A tryptophan on a helix of the target, a SWIB/MDM2 domain-containing protein from Sphingomonadales, is the landmark of the site considered here. The binder is an 87-residue helical minibinder. All structures and effects on binding are computed, not measured.

Target: MAKQVKVDKTNPDAVHQQIEVSPELAAVVGEGPMARGEVVSKIWDYIRKHKLQAEDDGREIEPDETLAKVVGDKRLSMFQMTAKVNAHIRSPGQEGGGKR

Starting binder: SEEEEEEIDEDIDWYIRRLKLMEDDMEEYGKENGKEREVRRMIRIFRRLRKAFERVKRIRDLELKKRRLKRVLAKLKELYELMFILQ

Predicted starting complex, target first:
Amino acid sequence: MAKQVKVDKTNPDAVHQQIEVSPELAAVVGEGPMARGEVVSKIWDYIRKHKLQAEDDGREIEPDETLAKVVGDKRLSMFQMTAKVNAHIRSPGQEGGGKR
Amino acid sequence: SEEEEEEIDEDIDWYIRRLKLMEDDMEEYGKENGKEREVRRMIRIFRRLRKAFERVKRIRDLELKKRRLKRVLAKLKELYELMFILQ
Repeated sequence: MAKQVKVDKTNPDAVHQQIEVSPELAAVVGEGPMARGEVVSKIWDYIRKHKLQAEDDGREIEPDETLAKVVGDKRLSMFQMTAKVNAHIRSPGQEGGGKR
Repeated sequence: SEEEEEEIDEDIDWYIRRLKLMEDDMEEYGKENGKEREVRRMIRIFRRLRKAFERVKRIRDLELKKRRLKRVLAKLKELYELMFILQ
């Protein structure tokens, strides 16, 4: 068995895979591990709590200082935010990033 | 309780507005980038989920409402997972 996909003994469902979060993302969503869906849910909780939706266009987010460390300080769409957040998530059992 | 139901309904209203805005954002993206076909499936999922939230809001039995809300929220988290994968 040279190559193994190691499956945690408690998590057979890939949709609910627990993932790690960067320190910057943890300041918004809390420490991992958690599923990606939970990361997004907690980001929206943060946005709602801190009223970060733009008043003139609810489709856009105006990051505060904390969220900006994850998504940048420029105003962005909800769709664009998900892409930025992805850079702060790492799957367990795989090395993160483009190190080669 | 009446306070709990009111909090649930406020949350549901927020989710409905959020999903509509996400749907509009996706639709605009597809039009602007000539990718209407690619985003169409996601838009259908947003619409079905928004309608599911609307149905939960109409439930008067608090315990049933909570159970259905939990199921719809689980589907919302699955939609969030899909957004990561398709980005």

The tryptophan is target Trp44, which meets binder helices 1 and 3. Mutations are always in the binder. Each variant is made from and compared with the parent, the best design so far, and only predicted improvements are carried forward.

L76F changes a helix 3 leucine with no stable target contact. It is predicted to strongly disfavor binding. No reliable pose emerges, and the contacts do not explain why.

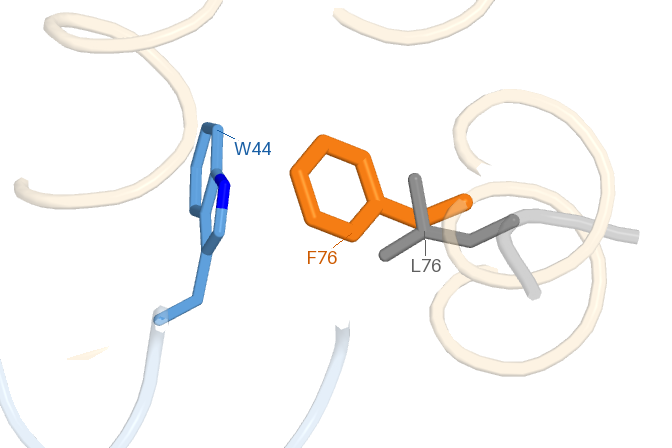
L76F near target Trp44, with the old side chain gray, the new one orange and target residues blue. Here and below, any dashes link polar atoms that lie close in one sampled model; the discussion ignores those that don't recur across predictions.

The next variant combines E10P, D25E and Y80E. In helix 1, Glu10 grazes target Arg48 and Asp25 hydrogen-bonds to the backbone of target Phe79; in helix 3, Tyr80 lies against target Val40, Ser41 and Trp44. Honestly, the modelled mutant looks like a large step backward, with no dependable pose. Proline may disturb the helix, or a charge may suit the surface around target Val40 poorly.

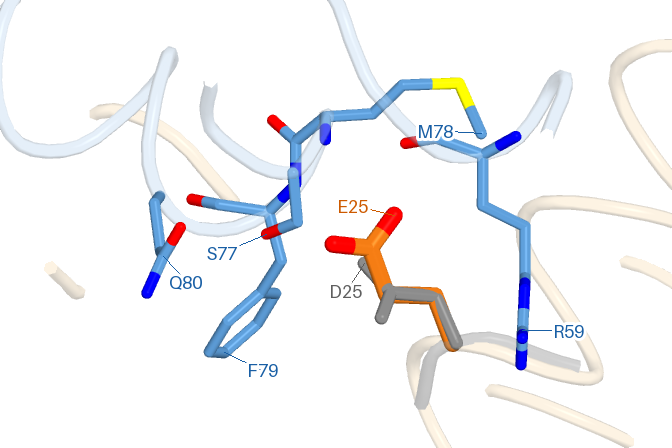
D25E, overlaid on the parent's pose, near target Arg59, Met78 and Phe79.

R18I, D25L and F84R come together. Binder Arg18 touches target Trp44 and Met78 and hydrogen-bonds to Gln53; Asp25 holds the target backbone; Phe84, in helix 3, nestles among target Arg36, Val40, Thr82, Asn86 and Ile89. In the complex, this is predicted to be a sharply affinity-reducing change. Placement becomes uncertain, perhaps because hydrogen bonds and aromatic packing vanish together.

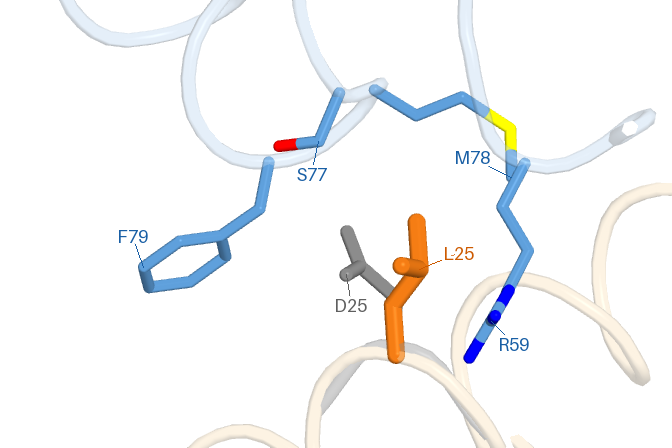
D25L, overlaid on the parent's pose, near target Ser77, Met78 and Phe79.

L21M and D25Y replace the helix 1 leucine resting on target Gly58 and Arg59 and the aspartate bonded to target Phe79. Think of the pair as a predicted downgrade to binding. No clear pose results; tyrosine may be too bulky to keep the backbone bond.

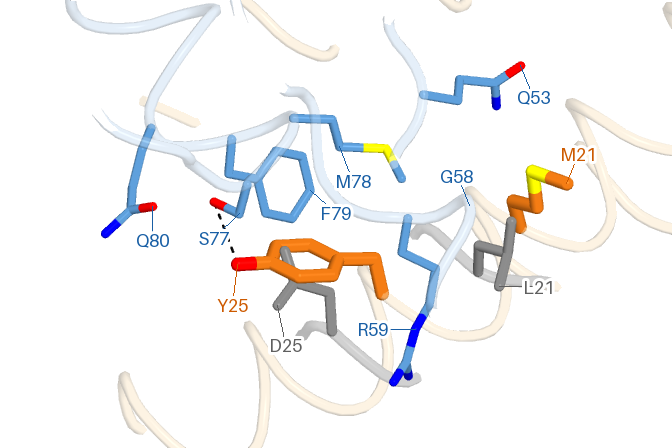
D25Y and L21M near target Gly58, Arg59 and Phe79.

R18N, L21A and M26V shorten helix 1 side chains that touch, respectively, target Trp44, Gln53 and Met78; Gly58 and Arg59; and Phe79. Together they are predicted to favor binding, and this variant becomes the parent. Asn18 keeps the hydrogen bond to target Gln53, and binder Trp14 gains one. Ala21 meets target Arg59 and Met78, and Val26 stays on target Phe79, although binder Glu28 loses its salt bridge to Arg59. The helix may settle more snugly, but no single mutation can be credited.

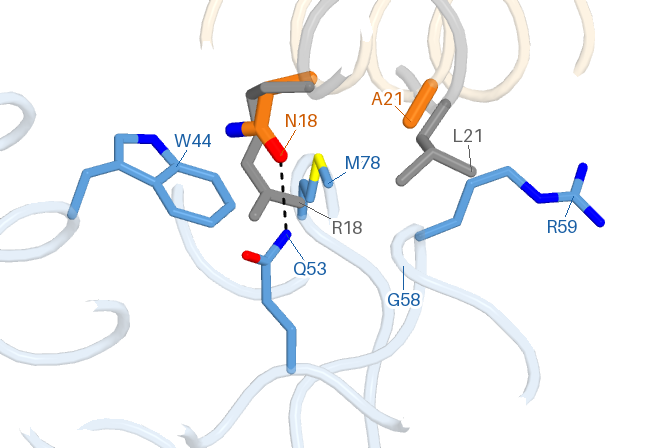
R18N and L21A near target Trp44, Gln53, Arg59 and Met78.

Y29A, E38D and F84Q alter a tyrosine lying on target Phe79, a helix 2 glutamate without lasting contact, and the ring between target Val40 and Ile89. Honestly, the prediction looks like a big step backward. The binder finds no trustworthy pose, plausibly for want of aromatic packing.

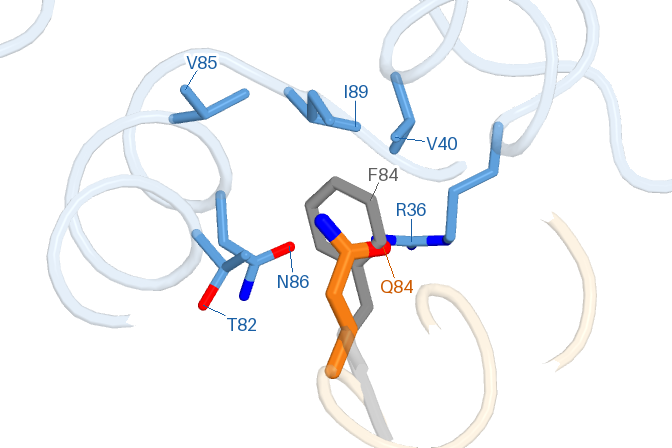
F84Q among target Arg36, Val40, Thr82 and Ile89.

L82D and F84E put acids in helix 3, replacing a leucine with no regular target partner and that same ring. The computed change is strongly affinity-reducing, and the pose is unresolved. Burying a charge beside target Val40 and Ile89 is probably costly.

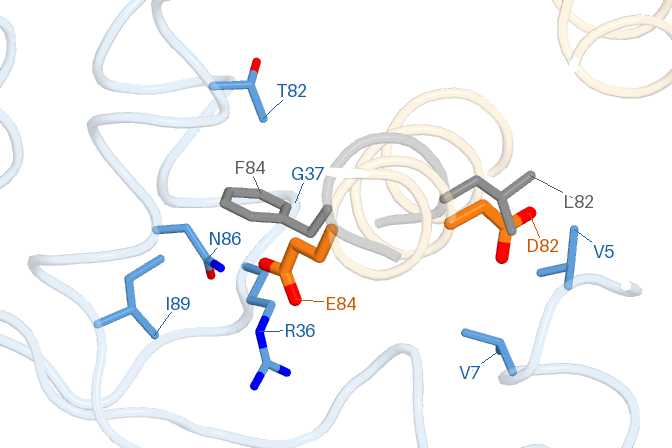
F84E and L82D, overlaid on the parent's pose, near target Arg36, Thr82 and Ile89.

W14E, N18Y and Q87V come next. Binder Trp14 and Asn18 both touch target Trp44 and hydrogen-bond to Gln53, while the terminal Gln87 bonds to the backbone of target Phe79 and Ala83. Think of this set as a major predicted downgrade. Glu14 forms a salt bridge with target Arg48, Tyr18 touches target Trp44, and Val87 meets target Phe79 and Thr82. These contacts apparently cannot repay the lost hydrogen bonds and tryptophan packing.

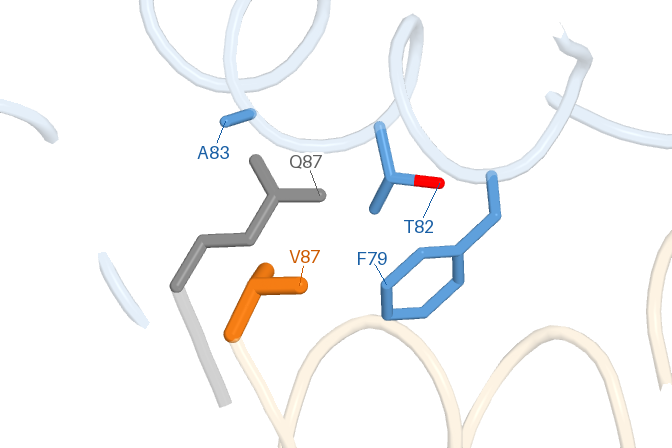
Q87V near target Phe79, Thr82 and Ala83.

M83E and F84G replace a methionine touching target Phe79 and the neighboring ring that reaches target Val40. They are expected to heavily disfavor binding. No convincing pose remains, likely because the end of helix 3 loses so much nonpolar surface.

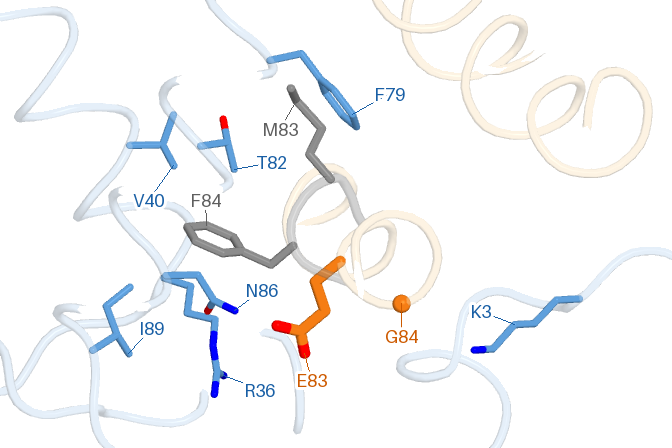
F84G and M83E, overlaid on the parent's pose, near target Val40, Phe79 and Ile89.

E38Y changes the helix 2 glutamate that has no consistent target contact. Honestly, the modelled mutant looks like a wash, and the parent stays. Tyr38 finds no partner either, which may explain the result, although binder Met83's packing and Gln87's hydrogen bond at target Phe79 drop away.

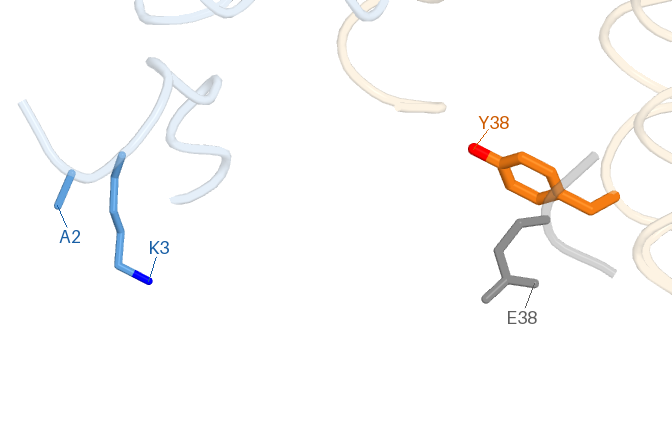
E38Y with target Ala2 and Lys3.

E81W replaces a helix 3 glutamate that touches target Val15 and hydrogen-bonds to the backbone of Arg36 and Gly37. For the complex, this is a predicted affinity-reducing change. Trp81 spreads over target Val7, Ala14, Val15 and Arg36 and bonds to the Ala14 backbone. A carboxylate probably suits the start of the target helix better, since backbone NH groups are typically exposed at such places.

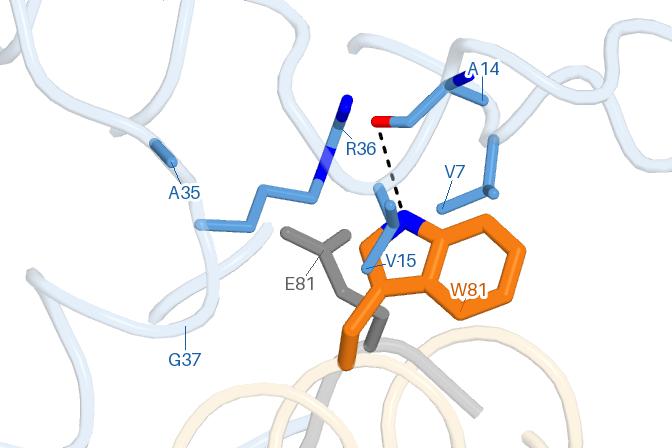
E81W near target Ala14, Val15, Arg36 and Gly37.

A21Y enlarges the alanine beside target Arg59 and Met78. Think of it as a predicted upgrade, and it is carried forward. Tyr21 covers target Gly58 and Arg59, while binder Asp11, Tyr15 and Met22 gain packing against target Arg48, Trp44 and Phe79, respectively. A flat ring may fit well over the glycine-containing loop.

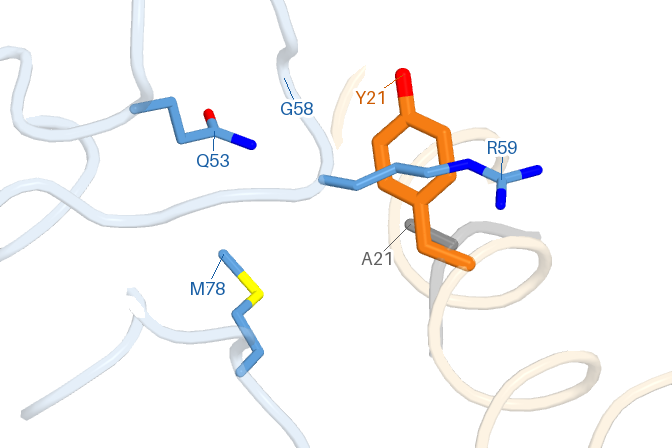
A21Y near target Gly58, Arg59 and Met78.

E10L and K77A replace the glutamate brushing target Arg48 and a helix 3 lysine lying along target Gly37 and Ser41. The pair is computed to disfavor binding. Leu10 makes no lasting contact, Ala77 keeps only target Gly37, and binder Gln87 lets go of target Ala83. Losing the lysine's reach may contribute.

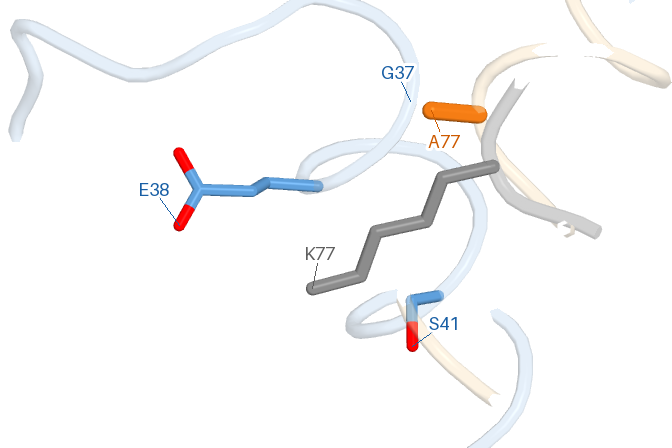
K77A near target Gly37, Glu38 and Ser41.

E78D, E81K and F84N alter a glutamate skimming target Val15, the glutamate bonded to target Arg36 and Gly37, and the ring beside target Ile89. Honestly, this looks like a predicted step backward. None of the new residues holds a contact, and the pose shifts: binder Tyr80 leaves target Val40 and Trp44 as binder Leu79 moves onto them. Lys81 may be repelled by target Arg36.

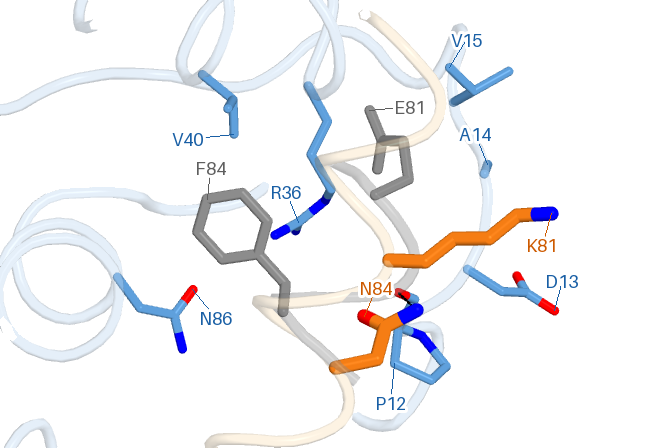
F84N and E81K with target Val15, Arg36, Val40 and Asn86.

E10S, M22A and F84Q change the glutamate near target Arg48, a methionine spanning target Trp44, Met78 and Phe79, and again the helix 3 ring. The variant is modelled as affinity-reducing. Ser10 has no stable partner, Ala22 retains only target Trp44, and Gln84 only target Arg36 and Thr82. Thinner hydrophobic packing is the likely cost.

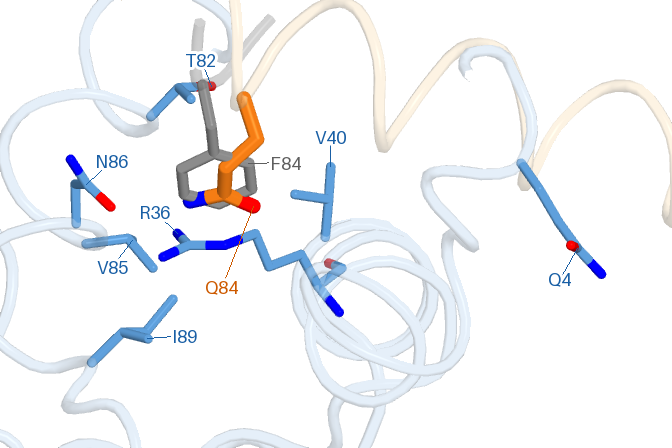
F84Q near target Arg36, Val40, Thr82 and Ile89.

Y80L and M83L replace the tyrosine on target Gly37, Val40, Ser41 and Trp44 and the methionine on target Phe79. Think of them as a computed upgrade; both enter the parent. Leu80 retains target Val40, Ser41 and Trp44, and Leu83 retains target Phe79, though binder Glu81 loses its bond to the backbone of target Arg36. Leucines may fit these surfaces more neatly, but their separate effects are unknown.

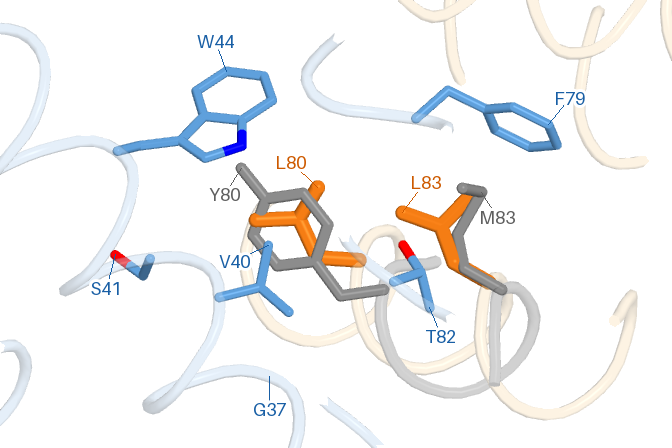
Y80L and M83L near target Val40, Trp44 and Phe79.

L80V trims the leucine touching target Val40, Ser41 and Trp44. It is predicted to disfavor binding. Val80 reaches only target Val40, and binder Asn18 also loses target Trp44. Valine seems too short, and it is less comfortable in a helix.

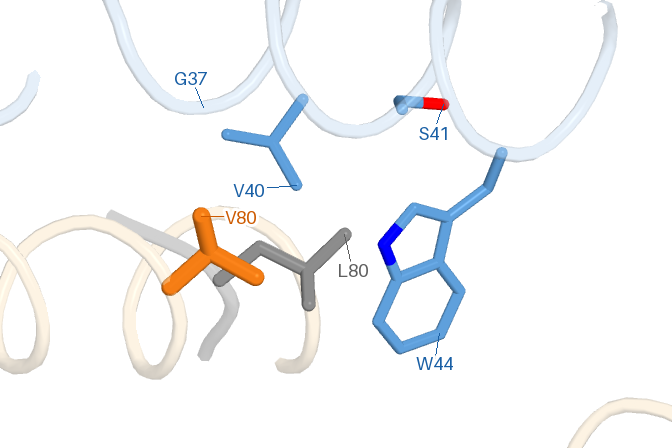
L80V near target Val40, Ser41 and Trp44.

The best design carries R18N, L21Y (by way of alanine), M26V, Y80L and M83L. It is predicted to bind far better than the start, with a confidently modelled interface.

Final binder: SEEEEEEIDEDIDWYIRNLKYMEDDVEEYGKENGKEREVRRMIRIFRRLRKAFERVKRIRDLELKKRRLKRVLAKLKELLELLFILQ

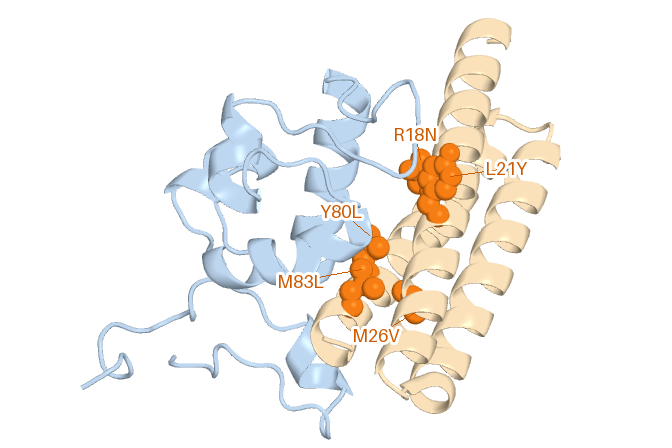
The final complex, with the target pale blue, the binder pale orange and side chains that differ from the start as orange spheres.

The predictions favor a binder that surrounds target Trp44 and Phe79 with nonpolar side chains. On helix 1, they favor Trp14 and Asn18 hydrogen-bonding to target Gln53, a tyrosine at 21 over target Gly58 and Arg59, a long hydrophobic residue at 22, and aspartate at 25. On helix 3, they favor lysine at 77, leucines at 80 and 83, glutamate at 81 against the target backbone, and phenylalanine at 84 between target Val40 and Ile89, followed by a hydrogen-bonding Gln87.

They disfavor phenylalanine at 76, valine at 80 and tryptophan at 81, each tested alone. Every variant that replaces binder Asp25 or Phe84 is also predicted to fare worse, so both appear worth keeping, although neither is ever changed in isolation.